# Designing a minibinder against a Burkholderiaceae acetyllysine enzyme

The target is a protein acetyllysine N-acetyltransferase from Burkholderiaceae, or possibly one domain of it.

Target sequence: MNDQDNIRRAADWIANADGIVIAAGAGMSVDSGLPDFRGTGGLWTSLLPAGMSERDVGSLTQGDCFVDRPVDAWRFYGRALQVCRHASPHAGYAMLRRWAQRARHGAFVFTSNVDGHFQSAGFDEDRVLECHGTINFMQCGEPCSDAIWSTGNTMGDVDVDTLDASGLPRCHACGGLARPNFLMFDDQRWIGTRTSRQWTRMQDWLGTVARPVVIEAGAGTAVPSVRMFAESVRGPLIRINLDAGDVTVDGVGVGIRGRALAVLSAIDEAMRANRRHARISALM

The binder is an 86-residue helical miniprotein.

Starting sequence: GLKYEEVLKILFKSLMKLGNGEVDEALDLMRELAEKIEKTENKKFKRLLPDVEYVADGVWEESGSLKDLADAIFDAIYKAQSLNPQ

Predicted complex (target, then binder):
């Protein structure tokens, strides 16, 4: 079956769904100019502050990095935060949002991305599940409590290359160091209560949906959380990824090879073409 | 041997079954997972056992709610997600 046939089938499933599950990995955000995280130093190495090497990335993705190397961790993640704030979600986010508006029950997003771009693109905060948390929320580094608060303008205009210990974000309750509220490797300090509430909302919403469709975009295979989640949801699966081997769908569904923005644009055009045809037919 | 993809798939499936009211099926999946973790050579998966066994055994204690079972599966998912998949 060729890509054009798969795009047409995807368009039909989306048009007939009463709820859309959007399962998004790092590949979803690449067309917005954000780094493509690939687990072995990928595009996150482009964020390295002066004096750091690719070797540092491994230690900076470990849960204790804010305890062991707080200045280096905040130099790295401070730059990541600045990059996420300056990038704008690409047009594919708007396409997904328009499709959601036509579905009776809307959409729910499951994402491993920490950038907050679904919310920036206008998705309801109550319709986004951030399975690894987000760079846009903070927690105590210990932690001293289970409090989670907005990052706000933290690291706004700071030159992260010159950041020192006196400039590090602090927990407002205990005065100790703060960290972003996202899940890192071997992380025993992450506070998961915000994400747990997002899970509850997602499951409650999905229970109201009779004919879901799953749109999986840019889901990594090295950390396969998004792929495994997408396969656990009932309904047709539309899998969008770069490599032919990464788009295999074993059940009801289709794989479409390509970058997320390009494939979503092709599906959107197919849906528009179907609506024009239906209008012409109804006019006689 | 037990693969990381398989652990995540079982955990997500179990949480989805619980959310659909299929409690016995969710518990059966978690019992199956507990057995697989006990047999595996990958000792990192053993860090999941406290949460997995809480769910697998919770049916007979009647001390937990459906929310408590869901929270334990959630904790197992996030412990699994924090394990290095390589």
């Amino acid at each position: 079956m060729n890509d054009q046939d798969n795009i047409r089938r995807a368009a039909d499933w989306i048009a007939n769904a009463d709820g859309i599950v959007i399962a998004a990995g790092a590949g979803m955000s690449v067309d917005s100019g954000l780094p493509d995280f690939r687990g072995t130093g990928g595009l996150w190495t482009s964020l390295l502050p002066a004096g750091m090497s690719e070797r540092d990335v491994g230690s900076l993705t470990q849960g204790d990095c804010f305890v062991d190397r707080p200045v280096d961790a905040w130099r790295f993640y401070g730059r990541a935060l600045q990059v996420c704030r300056h990038a704008s979600p690409h047009a594919g986010y708007a396409m997904l949002r328009r499709w959601a508006q036509r579905a009776r029950h809307g959409a729910f997003v499951f994402t491993s991305n920490v950038d907050g771009h679904f919310q920036s693109a206008g998705f309801d905060e109550d319709r986004v599940l951030e399975c690894h948390g987000t760079i846009n929320f903070m927690q105590c580094g210990e932690p001293c409590s289970d409090a989670i608060w907005s990052t706000g303008n933290t690291m706004g205009d700071v030159d992260v290359d010159t950041l020192d210990a006196s400039g590090l974000p602090r927990c407002h309750a205990c005065g100790g160091l703060a960290r972003p509220n996202f899940l890192m490797f071997d992380d025993q300090r992450w506070i998961g209560t915000r994400t747990s509430r997002q899970w509850t909302r997602m499951q409650d919403w999905l229970g109201t949906v009779a004919r879901p469709v799953v749109i999986e975009a840019g889901a990594g295979t090295a950390v396969p959380s998004v792929r495994m989640f997408a396969e656990s949801v009932r309904g047709p699966l539309i899998r969008i990824n770069l490599d032919a081997g990464d788009v295999t769908v074993d059940g009801v569904g289709v794989g479409i090879r390509g970058r997320a923005l390009a494939v979503l644009s092709a599906i959107d055009e197919a849906m528009r073409a179907n609506r024009r045809h239906a209008r012409i037919s109804a006019l006689m | 041997g037990l693969k990381y993809e398989e652990v995540l798939k079982i955990l997500f499936k179990s949480l989805m079954k619980l959310g659909n009211g299929e409690v016995d099926e969710a518990l059966d999946l978690m019992r199956e997972l507990a057995e697989k973790i006990e047999k595996t050579e990958n000792k990192k998966f053993k860090r999941l056992l406290p949460d997995v066994e809480y769910v697998a055994d919770g049916v007979w204690e009647e001390s937990g709610s459906l929310k408590d079972l869901a929270d334990a599966i959630f904790d197992a998912i996030y412990k699994a997600q924090s394990l290095n998949p390589q």

The site includes a target helix bearing T195, S196, W199 and Q203, another bearing S225, M228 and F229, and loops around L183 to W190, P224 and R234. The binder meets it mainly with helices 1 and 4.

All structures and binding outcomes here come from a structure prediction model, not from experiment. Each trial mutates the parent, meaning the best design so far. Mutations are always in the binder, and residues numbered above 100 always belong to the target.

## Helix 1 and the target's D186 loop

Q: In the first trial, E5 rests on M228 and G19 only grazes Q203. What do E5V and G19S do?

A: The modelled interaction gets much weaker, and the starting design remains the parent. S19 hydrogen-bonds to Q203, but V5 scarcely reaches M228. Y4 leaves P224, K9 loses its salt bridge to E231, and L15 loses its backbone hydrogen bond to Q203. These scattered losses suggest that helix 1 shifts, at a cost the new bond does not cover.

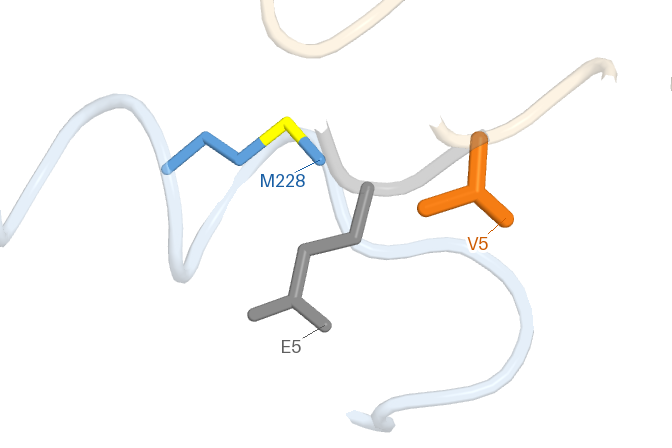
E5V beside target M228, with the old side chain in gray, the new one in orange and target residues in blue. Only one of the repeated predictions is pictured each time, with dashes for its possible hydrogen bonds; some don't hold up in repeat predictions, and the text doesn't count them.

Q: L15 lies against W199 and makes that backbone bond to Q203, while M16 contacts M202 and F229. How do L15D and M16N fare?

A: The pair is predicted to be damaging and is dropped. D15 hydrogen-bonds to W199 and Q203, but N16 trades M202 and F229 for S232, and K9's salt bridge goes. Two short polar side chains probably cover this hydrophobic patch poorly.

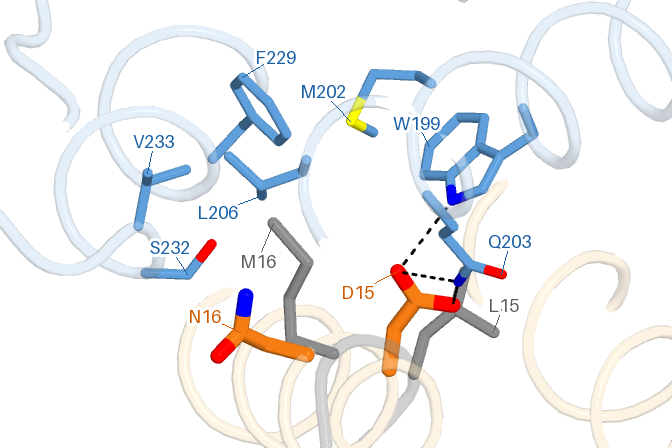
L15D and M16N among target W199, M202, Q203 and F229.

Q: R47, on helix 3, forms a salt bridge with D186. S82 touches L183 and bonds backbone to backbone with D186. What follows from R47Y and S82N?

A: The predicted effect is strongly negative, so the parent stays. N82 bonds to the backbone of D186 and D187 but leaves L183, and Y47 merely brushes Q188. Removing a positive charge beside this acidic loop may be costly, as may enlarging the serine.

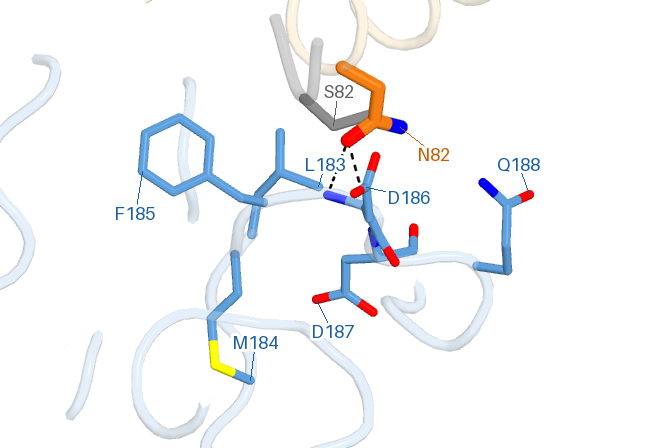
S82N beside the target loop from L183 to Q188.

## Helix 1 along the target's M228 helix

Q: K9 lies on M228 and pairs with E231, while N20 has no lasting target contact. What about K9R and N20R?

A: The modelled interaction gets stronger, and this design becomes the parent. R9 stays on M228, though without the salt bridge in this model. R20 lies against R234 despite their like charges, and binder E22 gains a salt bridge to R234. The extra contact around R234 may explain the gain, but neither mutation is tested alone.

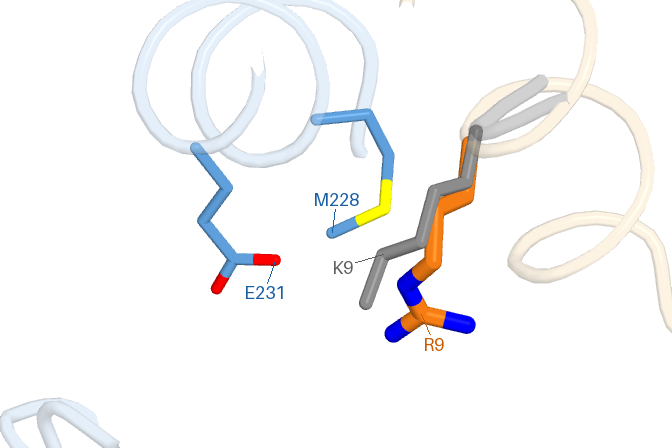
K9R near target M228 and E231.

Q: In this parent, M16 contacts M202, F229 and S232, and L83 just reaches F185. What comes of M16F and L83V?

A: They are predicted to be tolerated, with no clear gain, and are not kept. F16 retains the methionine's partners and adds L206 and V233, while V83 stays peripheral. The patch seems to have room for a larger hydrophobe without needing one.

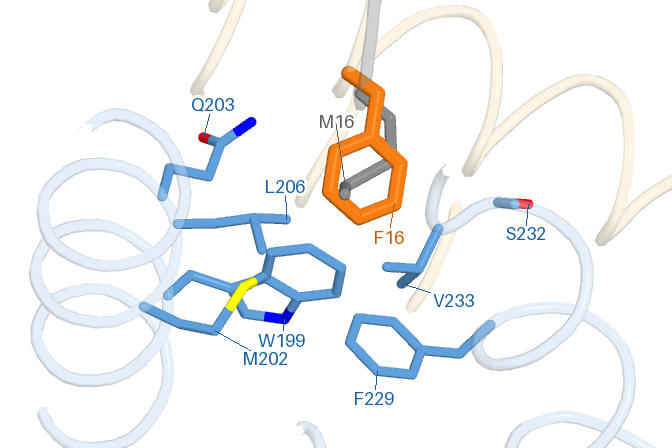
M16F among target M202, L206, F229, S232 and V233.

## Helix 4 and helix 1 across the hydrophobic surface

Q: F74 spans T195, S196 and W199, and Y78 sits against W190. What happens with F74L and Y78V?

A: The variant is inferior by the computed score and is set aside. L74 keeps only W199, while V78 still meets W190. Elsewhere, L8 leaves P224, F12 leaves F110, and Q81 loses its hydrogen bond to S225. Smaller side chains plausibly let the binder settle differently than the aromatic rings do.

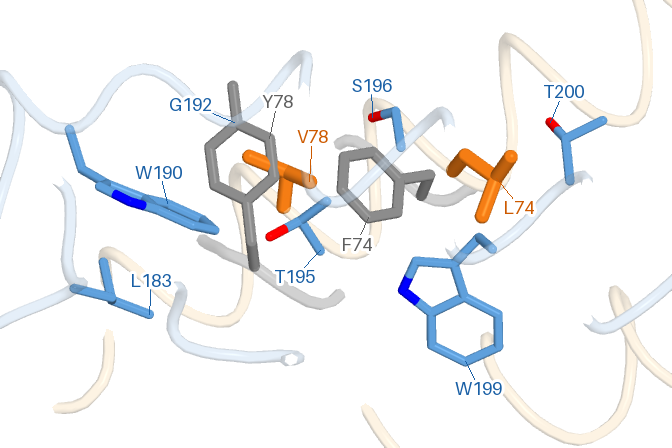
F74L and Y78V near target W190, T195, S196 and W199.

Q: L8 covers P224 and M228, and F74 lies along the W199 helix. How do L8K and F74M turn out?

A: They are predicted to be severely damaging, and the parent stands. The model cannot place this binder with confidence, so there are no new contacts to read. A charge on a nonpolar surface and the loss of a rigid ring are both plausible causes.

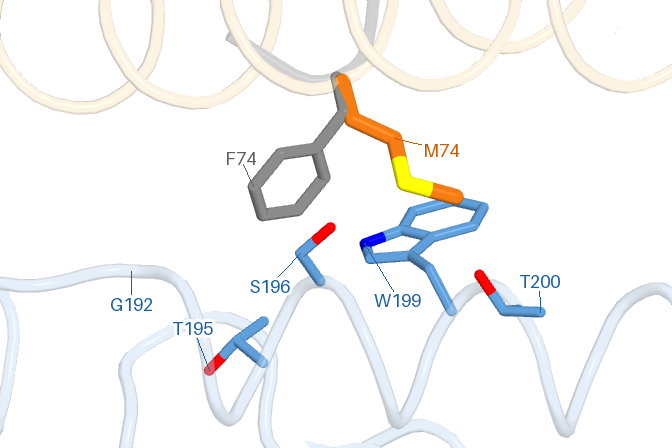
F74M near target T195, S196 and W199, with the variant laid onto the parent's pose.

Q: M16 reaches M202, F229 and S232, whereas D71 barely meets S196. What is the effect of M16A and D71E?

A: The modelled interaction gets far weaker, and neither is kept. A16 retains only S232, and E71 skims T200. Binder K67 gains a salt bridge to D204, but Y4 and L8 both come off P224. As with asparagine, a short residue at 16 probably leaves the hydrophobic patch uncovered, though D71E may contribute.

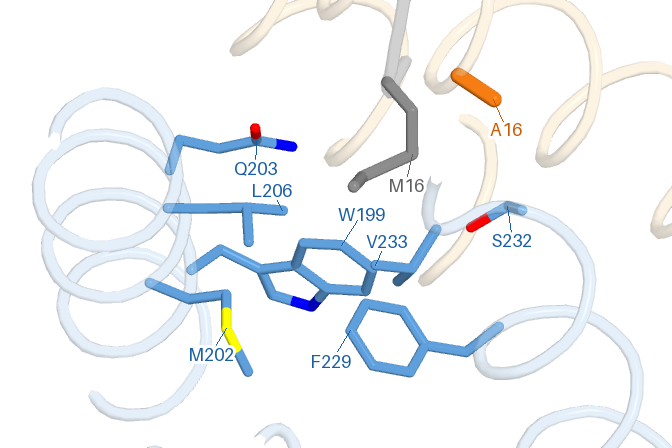
M16A facing target M202, F229 and S232.

Q: E5 rests on P224 and M228, and D71 is at the fringe of S196. What if E5D accompanies D71E, with both charges preserved?

A: The predicted effect is negative, leaving the parent unchanged. D5 only grazes T221, P224 and M228, and E71 finds no stable partner. S82 loses its hydrogen bonds to the backbone of M184, D186 and D187. Side-chain length appears to matter at one or both positions, beyond charge alone.

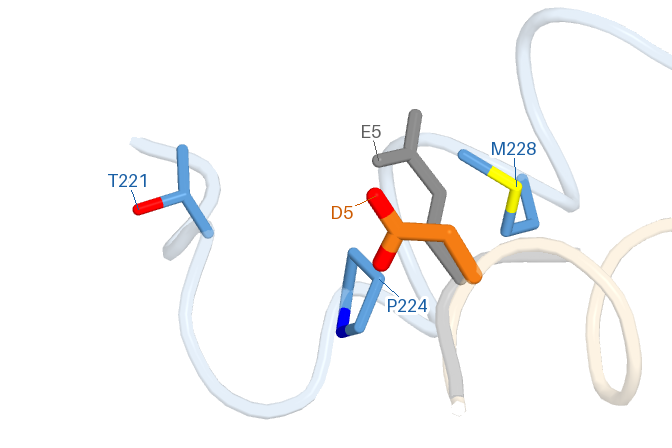
E5D near target T221, P224 and M228.

Q: With L8 on P224 and M228, and F74 on T195, S196 and W199, what do L8I and F74A give?

A: This design is far inferior by the computed score and is discarded. I8 keeps only M228, and A74 only W199. Y4 also leaves P224, and Q81 loses a hydrogen bond to H132. Every replacement of F74 accompanies a predicted loss, which points to a need for its broad ring, although each comes with a second mutation.

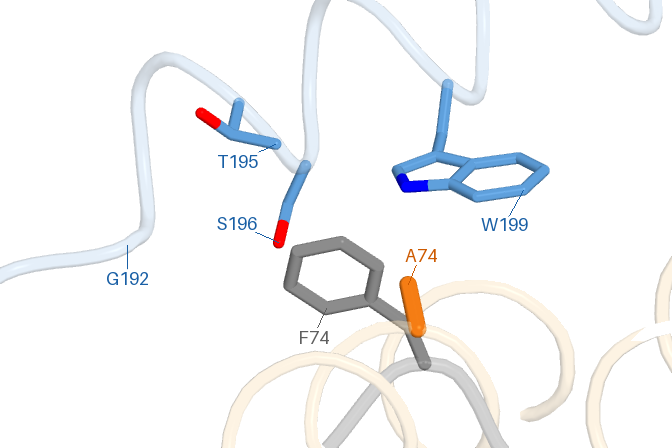
F74A opposite target G192, T195, S196 and W199.

## Around target W199 and the flanking loops

Q: L15 touches W199 and bonds to Q203 through a backbone atom, while V23, on helix 2, has no lasting target contact. What results from L15Q and V23R?

A: The pair is predicted to be advantageous and becomes the parent. Q15 preserves both of the leucine's interactions, R23 makes no regular target contact, and D71 gains a hydrogen bond to S196. These small changes do not clearly explain the gain. Position 15 evidently can be polar, so the earlier loss with D15 may reflect its charge, its shortness or the accompanying M16N.

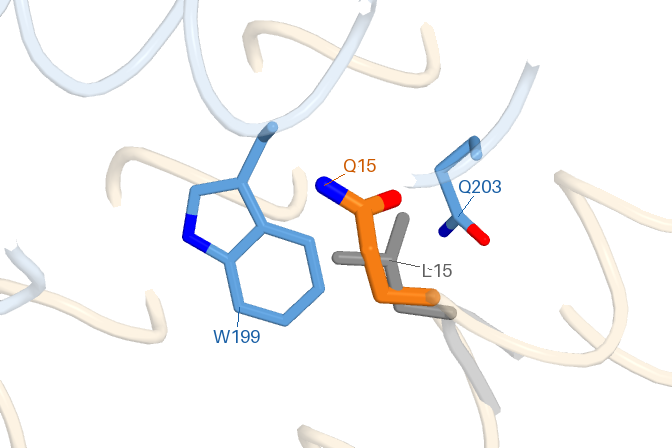
L15Q beside target W199 and Q203.

Q: K13 lightly touches S232, and Y78 now contacts L183 and W190. What do K13R and Y78F change?

A: The predicted effect is about neutral, and the parent is retained. R13 stays marginal. F78 keeps W190 and exchanges L183 for G192, T195 and S196, while F12 leaves F110 and D71 loses its bond to S196. The tyrosine hydroxyl seems dispensable when the ring remains.

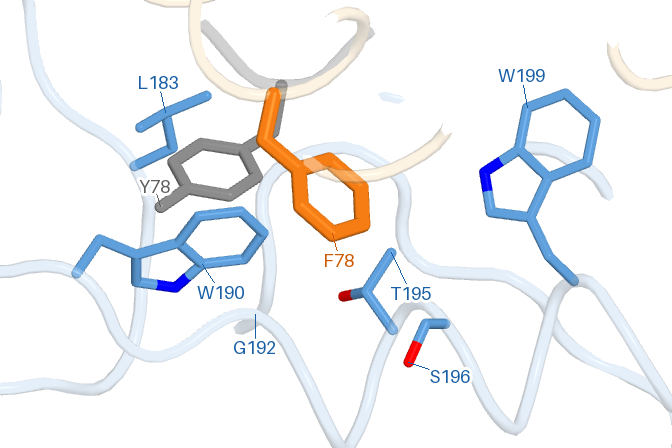
Y78F among target L183, W190, G192, T195 and S196.

Q: L8 sits on P224 and M228, and I77 hardly reaches W199. Where do L8F and I77V lead?

A: The modelled interaction stays about as strong, so neither is carried forward. F8 adds V223 and S225 to the leucine's partners, while V77 loses touch with the target. M16 moves from V233 to L206 and F229, and R9 loses a salt bridge to E231 that this parent has. Position 8 appears to accept a larger hydrophobe, with any benefit possibly offset elsewhere.

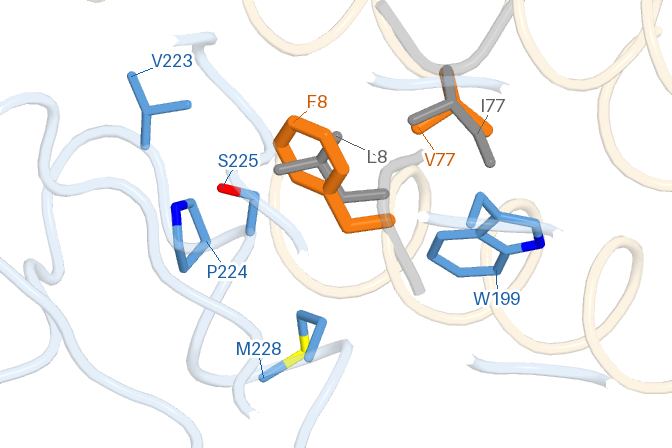
L8F and I77V near target W199, V223, P224, S225 and M228.

Q: Two binder loop residues come next: E22, here only brushing R234, and P85, lying on F185. How do E22D and P85R compare with the parent?

A: They are predicted to be damaging and are left out. Neither new residue holds a target contact, and Q81 loses a backbone hydrogen bond to the target's R38. Proline's compact ring probably suits F185 better than a flexible, charged arginine, and aspartate may be too short to reach R234.

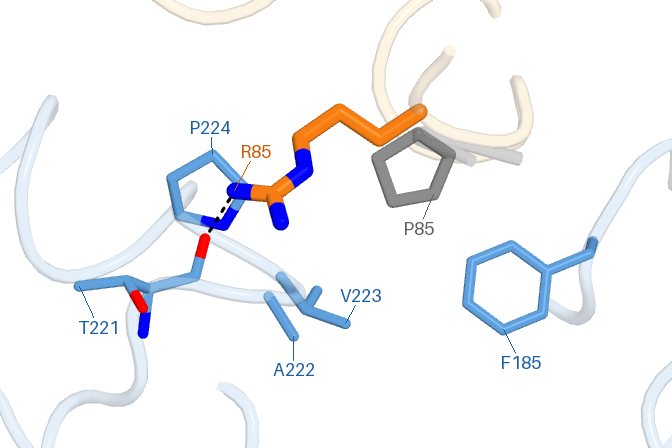
P85R near target F185, V223 and P224.

## The whole interface

The best design carries K9R, L15Q, N20R and V23R. It is predicted to be far superior to the start, and its modelled interface is confident.

Final sequence: GLKYEEVLRILFKSQMKLGRGERDEALDLMRELAEKIEKTENKKFKRLLPDVEYVADGVWEESGSLKDLADAIFDAIYKAQSLNPQ

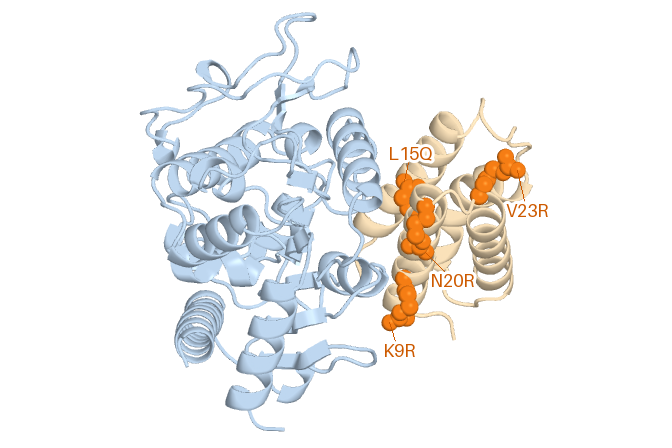
The final complex, with the target in pale blue, the binder in pale orange and the side chains that differ from the start as orange spheres.

What does this target want from a binder? The predictions favor a hydrophobic center: F74 along T195, S196 and W199, an aromatic ring at 78 against W190, leucine or phenylalanine at 8 over P224 and M228, and methionine or phenylalanine at 16. F12, never mutated, lies among F110, W199, M228 and F229.

Around that center, the predictions favor keeping E5 on M228, R47 paired with D186, D71 near S196, Q81 and S82 as hydrogen-bonding residues, and P85 on F185. They also favor R9 with R20, and Q15 with R23, with the credit belonging to each pair.

The changes to avoid, according to these paired predictions, are shrinking positions 16 or 74, putting a charge at 8, and giving up nonpolar packing or an established salt bridge for an extra hydrogen bond.